# Mutating a minibinder against a Salinigranum protein

The target is a sucrose-phosphatase C-terminal domain-containing protein from Salinigranum, and the binder is a 66-residue minibinder. Every structure and outcome here comes from computational prediction of the interface, not from measurement.

Target sequence: MTETDSSLVEQCRREVDELHAFFELWFVGELPQQRTELRRFEGVLAEDFRMIQPSGLTRSRDGIVADVFDAHGAHEDVTVETSTFEPRVVGETCLGTYEEWQTTGEERTGRVATVLFRRAEGTPNGVEWVHLHETWLAE

Starting design: MTRYTLTLERDEDGDLRLFVEVRDGDRSVAVWLYGEADEDDADSIEALLEYGIRVLRYLERRLRRQ

Predicted complex (target, then binder):
């Protein structure tokens, strides 16, 4: 396995894409509502993970995991799409931005996300989410 | 050509995970699924693979949306 900055960028890009595919499956209720299946999300969050939601509210790791668990099947017809991940390697971390768009019926909401990734052995893509900050986008 | 990939892995703790991917040229959609390790490994593998097939159908629909 290569240890270049380009491999870190590809790992992070893949993580963004794959986790949002997971979110779509979870929100539509295609996956079983079990803590085992939620490991795909909970297991990639750093112990010091923090999130700032579009409202400006800071969420703890455990709080956001509980919210996602309860959101299972809440949006049976949602699609969750992401824009191209725009990375910046900063030391041993990757800082990146992307847009997330959710569509339900005729309604569409979007947010821009800034994420900080760190390398983490044992995760699906070798990285973990350290920080996530989201801002609402206008329709 | 559309390529369908299922890759089953068992980690050092004995926990199963399944990589499910649909790829068409340069475009792809993928997800990792998890299963529980238990004493009856064959049943666990079968259950995860059956589940992966259903997820694979969903991922194909997602790919076609892009």
């Amino acid at each position: 396995m290569t240890e270049t900055d380009s491999s870190l960028v590809e790992q992070c890009r893949r993580e963004v894409d794959e986790l949002h595919a997971f979110f779509e499956l979870w929100f539509v209720g295609e996956l079983p509502q079990q803590r085992t299946e939620l490991r795909r999300f909970e297991g990639v969050l750093a112990e010091d993970f923090r999130m700032i939601q579009p409202s400006g509210l800071t969420r703890s790791r455990d709080g956001i995991v509980a919210d996602v668990f309860d959101a299972h099947g809440a949006h049976e017809d949602v699609t969750v799409e992401t824009s191209t991940f725009e990375p910046r390697v900063v030391g041993e971390t990757c800082l990146g931005t992307y847009e997330e768009w959710q569509t339900t019926g005729e309604e569409r909401t979007g947010r821009v996300a800034t994420v900080l990734f760190r390398r983490a052995e044992g995760t699906p893509n070798g990285v973990e989410w350290v920080h996530l900050h989201e801002t609402w986008l206008a329709e | 050509m559309t390529r369908y990939t299922l890759t089953l892995e068992r980690d050092e703790d004995g926990d199963l995970r399944l990589f499910v991917e649909v790829r068409d040229g340069d475009r792809s959609v993928a997800v990792w699924l998890y299963g529980e390790a238990d004493e009856d490994d064959a049943d666990s593998i079968e259950a995860l693979l059956e589940y992966g097939i259903r997820v694979l159908r969903y991922l194909e629909r997602r790919l076609r949306r892009q």

The starting design meets the target mainly through its third strand and its helix. On the strand, binder Val31 and Leu33 cover the target's hydrophobic Phe22, Leu25 and Leu31, while binder Tyr34 lies against target Thr36, Arg39 and Arg40. On the helix, binder Val55 and Tyr58 also rest on target Leu25, and binder Arg62 and Arg65 form salt bridges with target Glu24.

## Step 1

The mutation is leucine 6 to phenylalanine, in the binder's first strand, where the leucine has no lasting target contact. The predicted interaction with the target benefits, and this variant becomes the running best.

Phe6 makes no lasting contact either. Elsewhere, binder Arg17 gains a hydrogen bond to the backbone of target Gly122, binder Tyr58 moves its hydrogen bond from target Glu24 to Glu30, and binder Glu36 loses one to target Thr36. The larger side chain may act indirectly, by adjusting the binder's own packing.

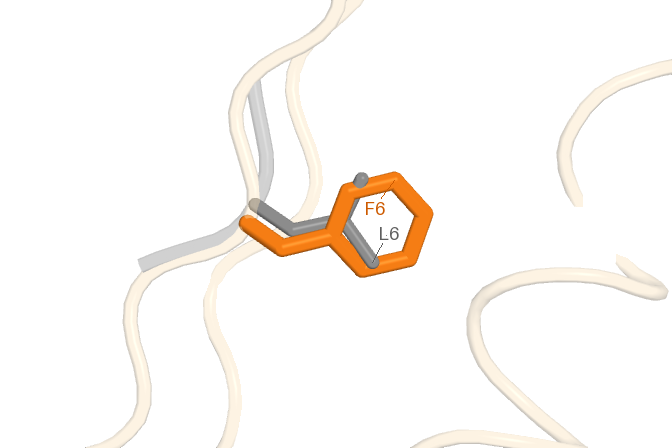
Leucine 6 to phenylalanine, with the old side chain gray and the new one orange; target residues, blue in these close-ups, are too distant to appear here. In every panel, a dashed line is a polar contact in that particular model; the text goes by what most predictions agree on, which may be fewer bonds.

## Step 2

Two helix mutations come together: tyrosine 58 to lysine and arginine 65 to leucine. The tyrosine touches target Leu25, Val28 and Glu30; the arginine pairs with target Glu24 and Glu81 and rests on Thr79. Edited this way, the binder is predicted to bind far less strongly.

Lys58 gives up target Val28 and the hydrogen bond to Glu30, while binder Leu65 holds nothing steadily. Losing two salt bridges is a plausible cause, though the two mutations' effects cannot be separated.

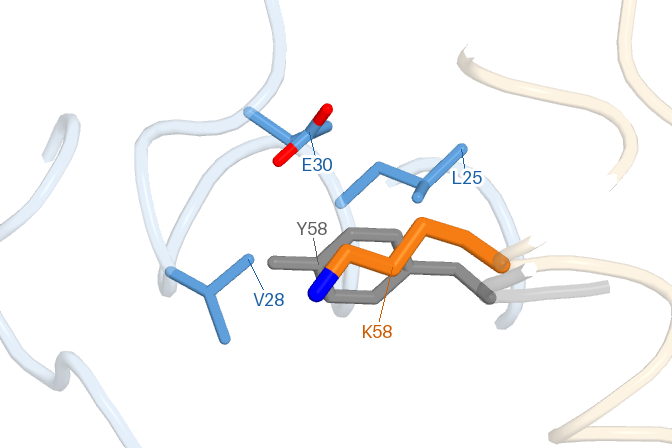
Tyrosine 58 to lysine, with target Leu25, Val28 and Glu30.

## Step 3

This step combines tyrosine 34 to glutamate, in the third strand, with tyrosine 58 to glutamate. The first ring lies against target Arg39 and Arg40, the second against target Leu25, Val28 and Glu30. Once both are in the sequence, affinity is expected to be lower.

Binder Glu34 still reaches both arginines, but binder Glu58 sits close to the target's negative Glu24 and Glu30. Repulsion there may contribute, as may the loss of two aromatic surfaces.

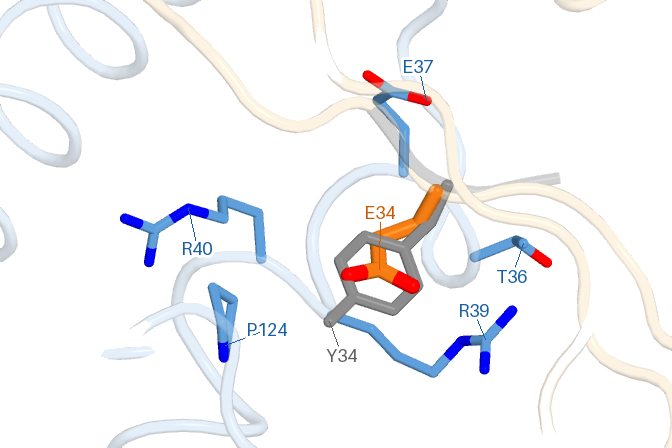
Tyrosine 34 to glutamate, with target Thr36, Glu37, Arg39 and Arg40.

## Step 4

Arginine 17 to alanine shortens a second-strand residue that hydrogen-bonds to the backbone of target Gly122. Modelled in complex with the target, the variant seems no different as a binder and is not carried forward.

Ala17 loses that bond, while binder Asp11 gains a salt bridge to target Arg39 and binder Glu36 a hydrogen bond to target Thr36. Either these compensate or the original bond is worth little.

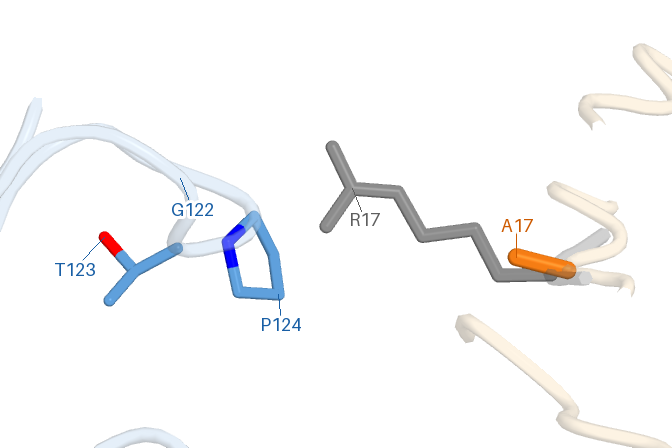
Arginine 17 to alanine, with target Gly122, Thr123 and Pro124.

## Step 5

Tyrosine 51 to glutamine replaces a helix residue that leans on target Pro32. Against the running best, it likely wins on predicted binding, and it is carried forward alongside Phe6.

Gln51 lies against target Leu31 and hydrogen-bonds to target Glu37. A slimmer, flexible side chain may fit between these residues better than a rigid ring.

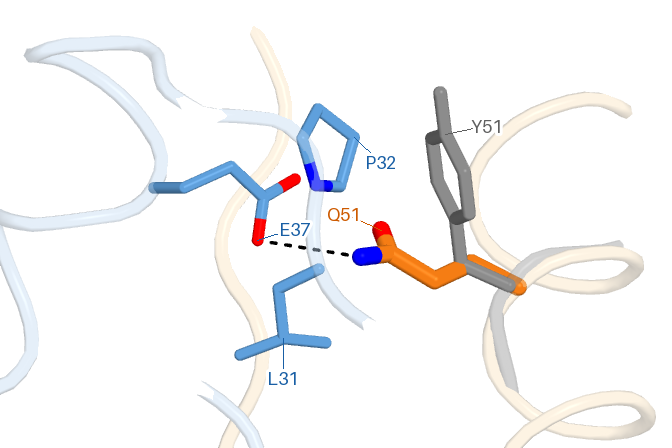
Tyrosine 51 to glutamine, with target Leu31, Pro32 and Glu37.

## Step 6

The mutations are tyrosine 34 to lysine and, on the helix, arginine 54 to threonine. The tyrosine rests on target Arg39 and Arg40, and the arginine only grazes target Glu30. The modelled interaction suffers badly.

Binder Thr54 settles against target Glu30, but binder Lys34 keeps only faint contact with target Thr36, Glu37 and Arg39. Trading a ring for a positive charge beside two arginines looks the likelier cause, although this pair does not isolate it.

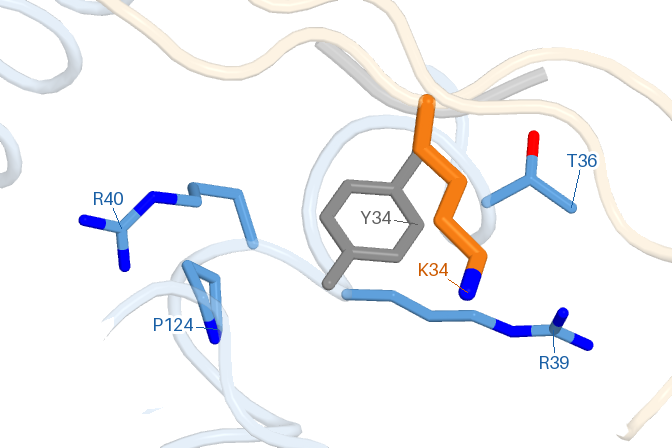
Tyrosine 34 to lysine, with target Thr36, Arg39, Arg40 and Pro124.

## Step 7

Glutamate 36 to alanine is paired with arginine 54 to valine. The glutamate, in a binder loop, touches and hydrogen-bonds to target Thr36; the arginine brushes target Glu30. With these mutations, the binder is predicted to bind about as strongly, so the running best stands.

Ala36 lets go of the target, and binder Val54 remains marginal. Neither original side chain appears essential.

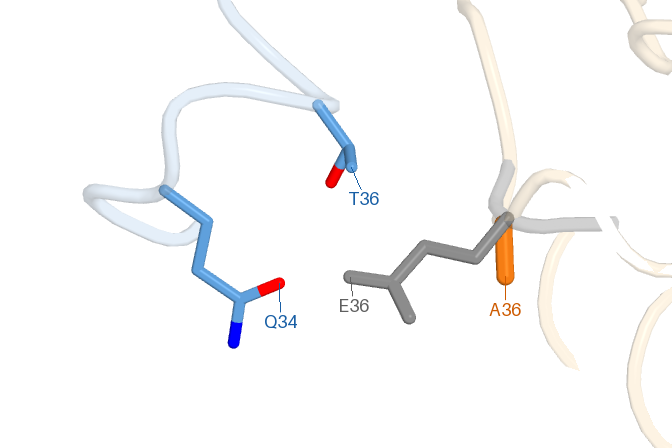
Glutamate 36 to alanine, with target Gln34 and Thr36.

## Step 8

Glycine 35 to alanine adds a methyl group in the third strand, where the glycine just reaches target Thr36. Once it is in the sequence, computed affinity is essentially unchanged, and glycine stays.

Ala35 makes the same faint contact, so the methyl apparently finds nothing to fill.

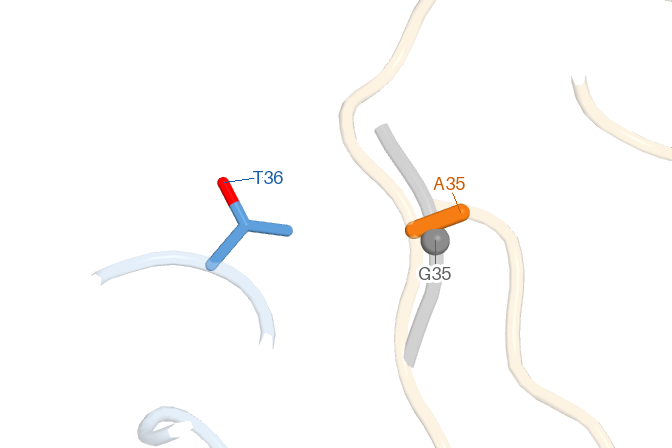
Glycine 35 to alanine, with target Thr36.

## Step 9

Arginine 62 to tyrosine changes a helix residue that rests on target Ala21, forms a salt bridge with Glu24 and hydrogen-bonds to the backbone of Val80. Modelled in the complex, this variant is seemingly a much weaker binder.

Tyr62 hydrogen-bonds to target Asp17 and lies against His20 and Ala21, but the links to target Glu24 and Val80 are gone. Strand contacts shift too, and binder Asp15 loses its salt bridge to target Arg39. The new contacts probably cannot replace arginine's charge and reach.

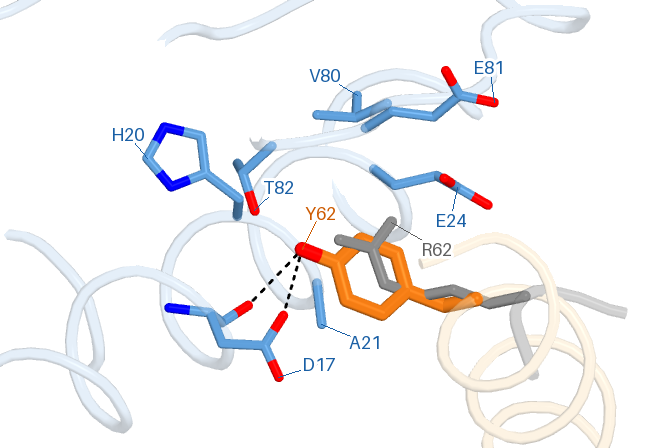
Arginine 62 to tyrosine, with target residues including Asp17, His20, Ala21, Glu24 and Val80.

## Step 10

Glutamate 60 to alanine alters a helix position with no persistent target contact. Against the running best, it likely ties on predicted binding and is set aside.

Ala60 also stays clear of the target, and alanine suits a helix, which may be why little changes.

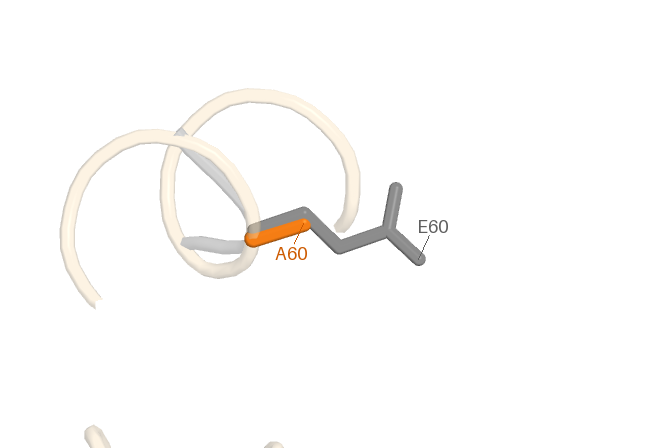
Glutamate 60 to alanine, with no target residue near enough to draw.

## Step 11

Glutamate 36 to threonine changes the loop residue that hydrogen-bonds to target Thr36. The predicted interaction is essentially unaffected, and glutamate stays.

The new threonine only skims target Gln34, Thr36 and Glu37. As in step 7, the loop's hydrogen bond seems dispensable.

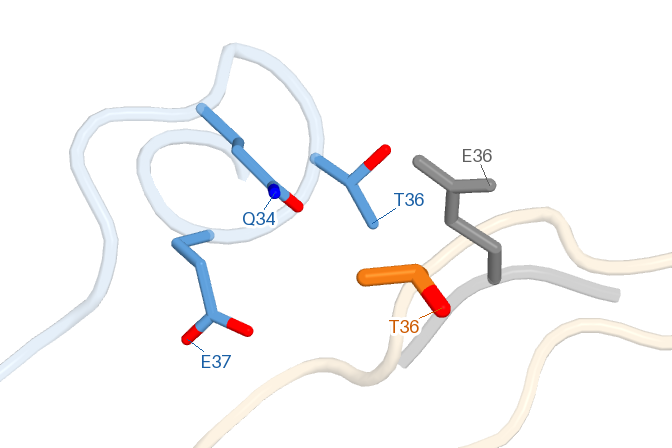
Glutamate 36 to threonine, with target Gln34, Thr36 and Glu37.

## Step 12

Glutamate 36 to aspartate comes with glutamine 51 to methionine. The old residues hydrogen-bond to target Thr36 and Glu37 respectively, and the glutamine also touches target Leu31. So edited, the binder is expected to bind about as strongly, and neither mutation is kept.

Binder Asp36 hardly reaches the target, while binder Met51 fits against target Leu31, Pro32 and Glu37. Flexible packing at position 51 may serve as well as a hydrogen bond.

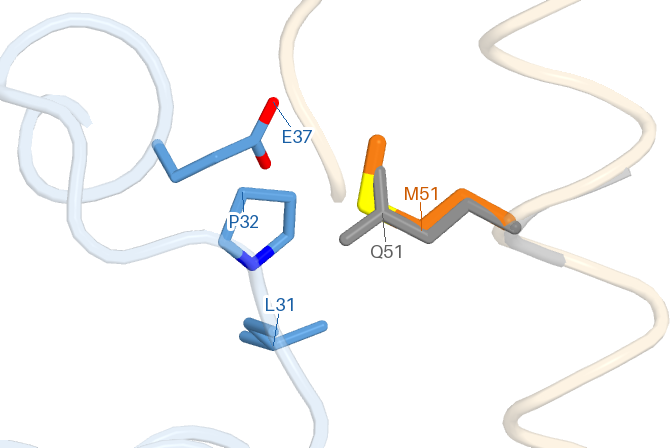
Glutamine 51 to methionine, with target Leu31, Pro32 and Glu37.

## Step 13

Arginine 17 to alanine returns, now with binder Gln51 present; the arginine still bonds to the backbone of target Gly122. With alanine in the sequence, predicted affinity is about the same, and arginine stays.

The bond disappears with no gains elsewhere this time, suggesting that it contributes little and is unlikely to explain step 1.

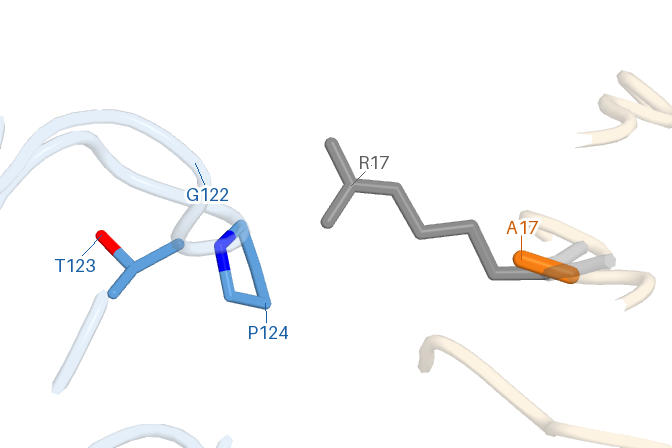
Arginine 17 to alanine, beside target Gly122, Thr123 and Pro124.

## Step 14

The mutations are aspartate 11 to leucine, in the first strand, and tyrosine 58 to histidine. The aspartate forms a salt bridge with target Arg39; the tyrosine covers target Leu25 and Val28 and hydrogen-bonds to Glu30. Modelled with the target, the variant is seemingly a stronger binder, and it becomes the running best.

Leu11 only brushes target Arg39. Binder His58 keeps target Leu25 and Val28, and now touches and hydrogen-bonds to Glu24 instead of Glu30. A compact polar ring may suit this boundary between hydrophobic and acidic residues, but the credit belongs to the pair.

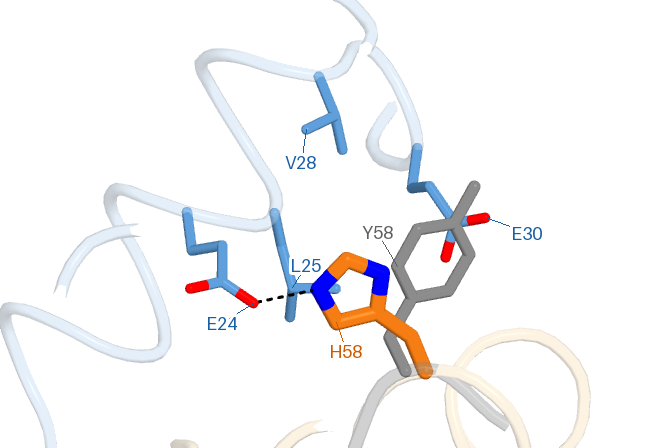
Tyrosine 58 to histidine, with target Glu24, Leu25, Val28 and Glu30.

## Step 15

Isoleucine 45 to valine trims a helix residue that has no regular target contact. Against the running best, it likely ties on computed binding and is not adopted.

Val45 is equally uninvolved, and the fold presumably tolerates one carbon fewer.

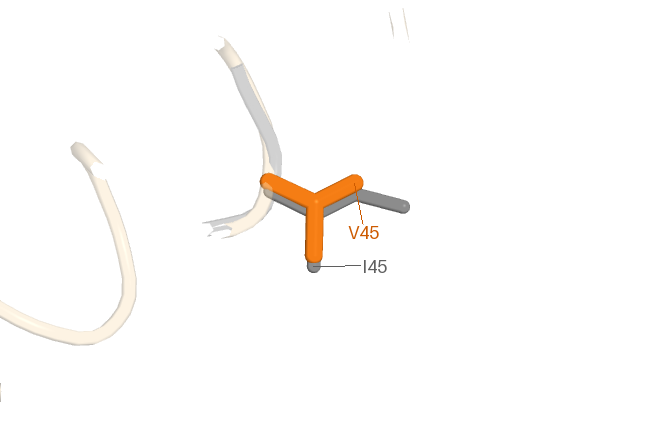
Isoleucine 45 to valine, with no target residue close enough to show.

## Step 16

Tryptophan 32 to threonine replaces a third-strand ring that hydrogen-bonds to target Glu18 and rests on Pro124. The modelled interaction is largely unaffected, and tryptophan stays.

Thr32 loses the hydrogen bond but touches target Pro124 and Arg40. A small side chain apparently supplies enough packing here.

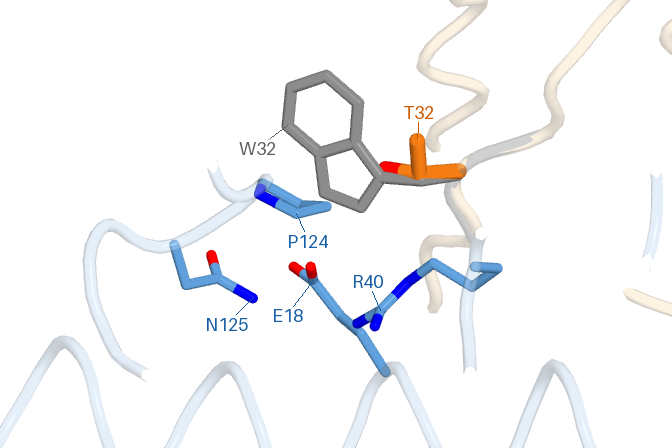
Tryptophan 32 to threonine, with target Glu18, Arg40, Pro124 and Asn125.

## Step 17

Arginine 54 to serine shortens the helix residue that grazes target Glu30. If so edited, the binder is predicted to bind about as strongly, leaving the running best in place.

Ser54 remains peripheral. Target Glu30 gains a hydrogen bond from binder His58 and a salt bridge from binder Arg61, and the contacts do not explain why these bring no benefit.

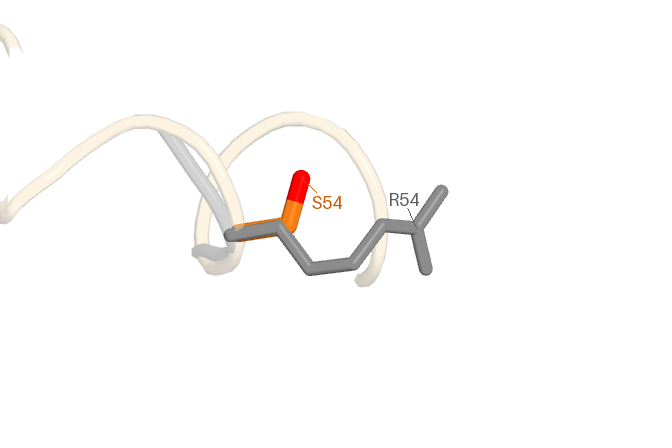
Arginine 54 to serine, with no target residue near enough to draw.

## Step 18

Aspartate 15 to valine changes a second-strand residue that forms a salt bridge with target Arg39. Once valine is in the sequence, expected affinity is roughly unchanged, and aspartate stays.

Val15 makes only glancing contact with target Thr36 and Arg39. The salt bridge may be worth little, as is common where water competes for both charges.

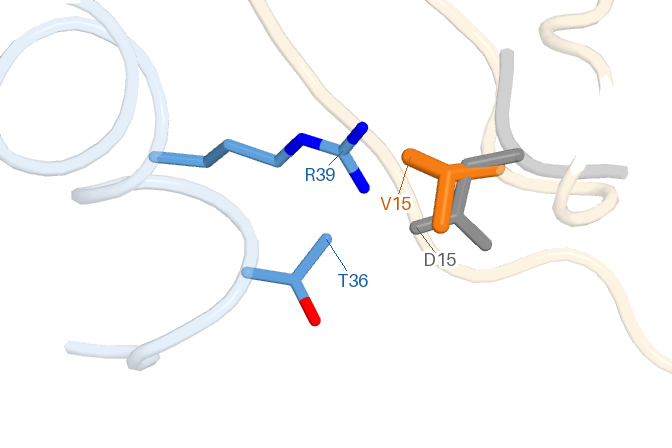
Aspartate 15 to valine, with target Thr36 and Arg39.

## Step 19

Glutamate 39 to proline alters a binder loop residue without sustained target contact. In the modelled complex, the variant seems no different as a binder and is not kept.

Pro39 also stays off the interface, and the loop apparently accepts its stiffer backbone.

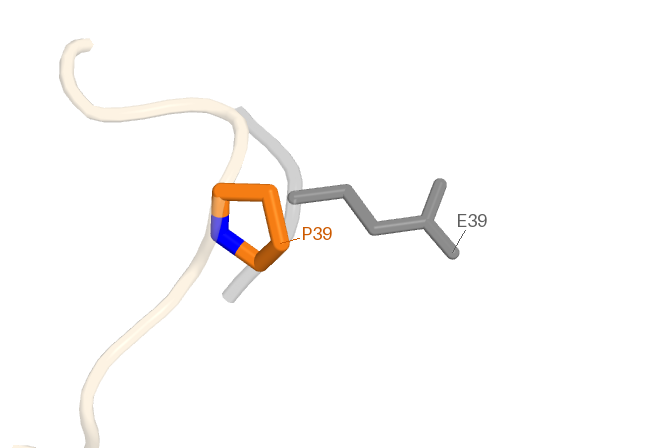
Glutamate 39 to proline, with no target residue close enough to show.

## The final design

The best design overall comes from step 14 and carries leucine 6 to phenylalanine, aspartate 11 to leucine, tyrosine 51 to glutamine and tyrosine 58 to histidine. It is predicted to bind far better than the starting design, and its interface is modelled with confidence.

Final sequence: MTRYTFTLERLEDGDLRLFVEVRDGDRSVAVWLYGEADEDDADSIEALLEQGIRVLRHLERRLRRQ

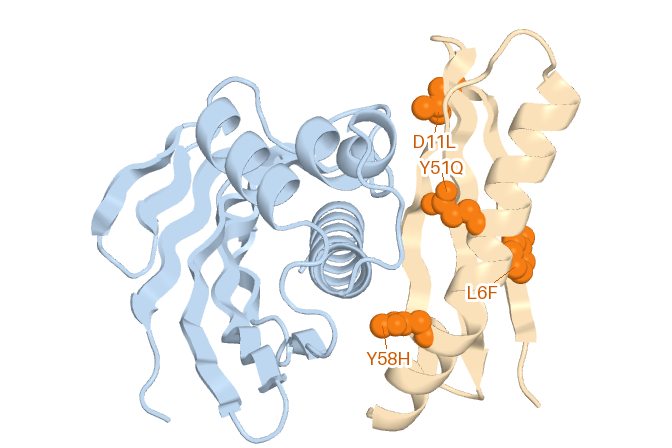
The whole final complex, with the target pale blue, the binder pale orange and the side chains that differ from the start as orange spheres.

## What this target wants from a binder

The predictions favor arginines at binder positions 62 and 65, facing the target's acidic Glu24 and Glu81. The evidence is clearest for position 62, which is mutated alone. At binder position 58 they favor a ring that covers target Leu25 and Val28 while hydrogen-bonding to a nearby glutamate, as histidine does in the best design. At position 51 they favor a flexible side chain that reaches target Leu31 and Glu37: glutamine, or apparently methionine.

On the strands, the models favor phenylalanine at position 6, probably for indirect reasons, and seem to favor keeping Tyr34 against target Arg39 and Arg40. Binder Val31, Leu33 and Val55 provide hydrophobic cover for target Leu25 and Leu31, though no mutation tests them. The polar contacts of binder positions 15, 17, 32 and 36 appear individually expendable, and positions 35, 39, 45, 54 and 60 each tolerate a substitution without gain.

The predictions argue against giving up the arginines at positions 62 and 65, and against replacing the rings at positions 34 and 58 with lysine or glutamate, although those ring replacements are seen only in paired mutations. Overall, they favor rings that preserve packing and charges that complement the neighbouring target surface.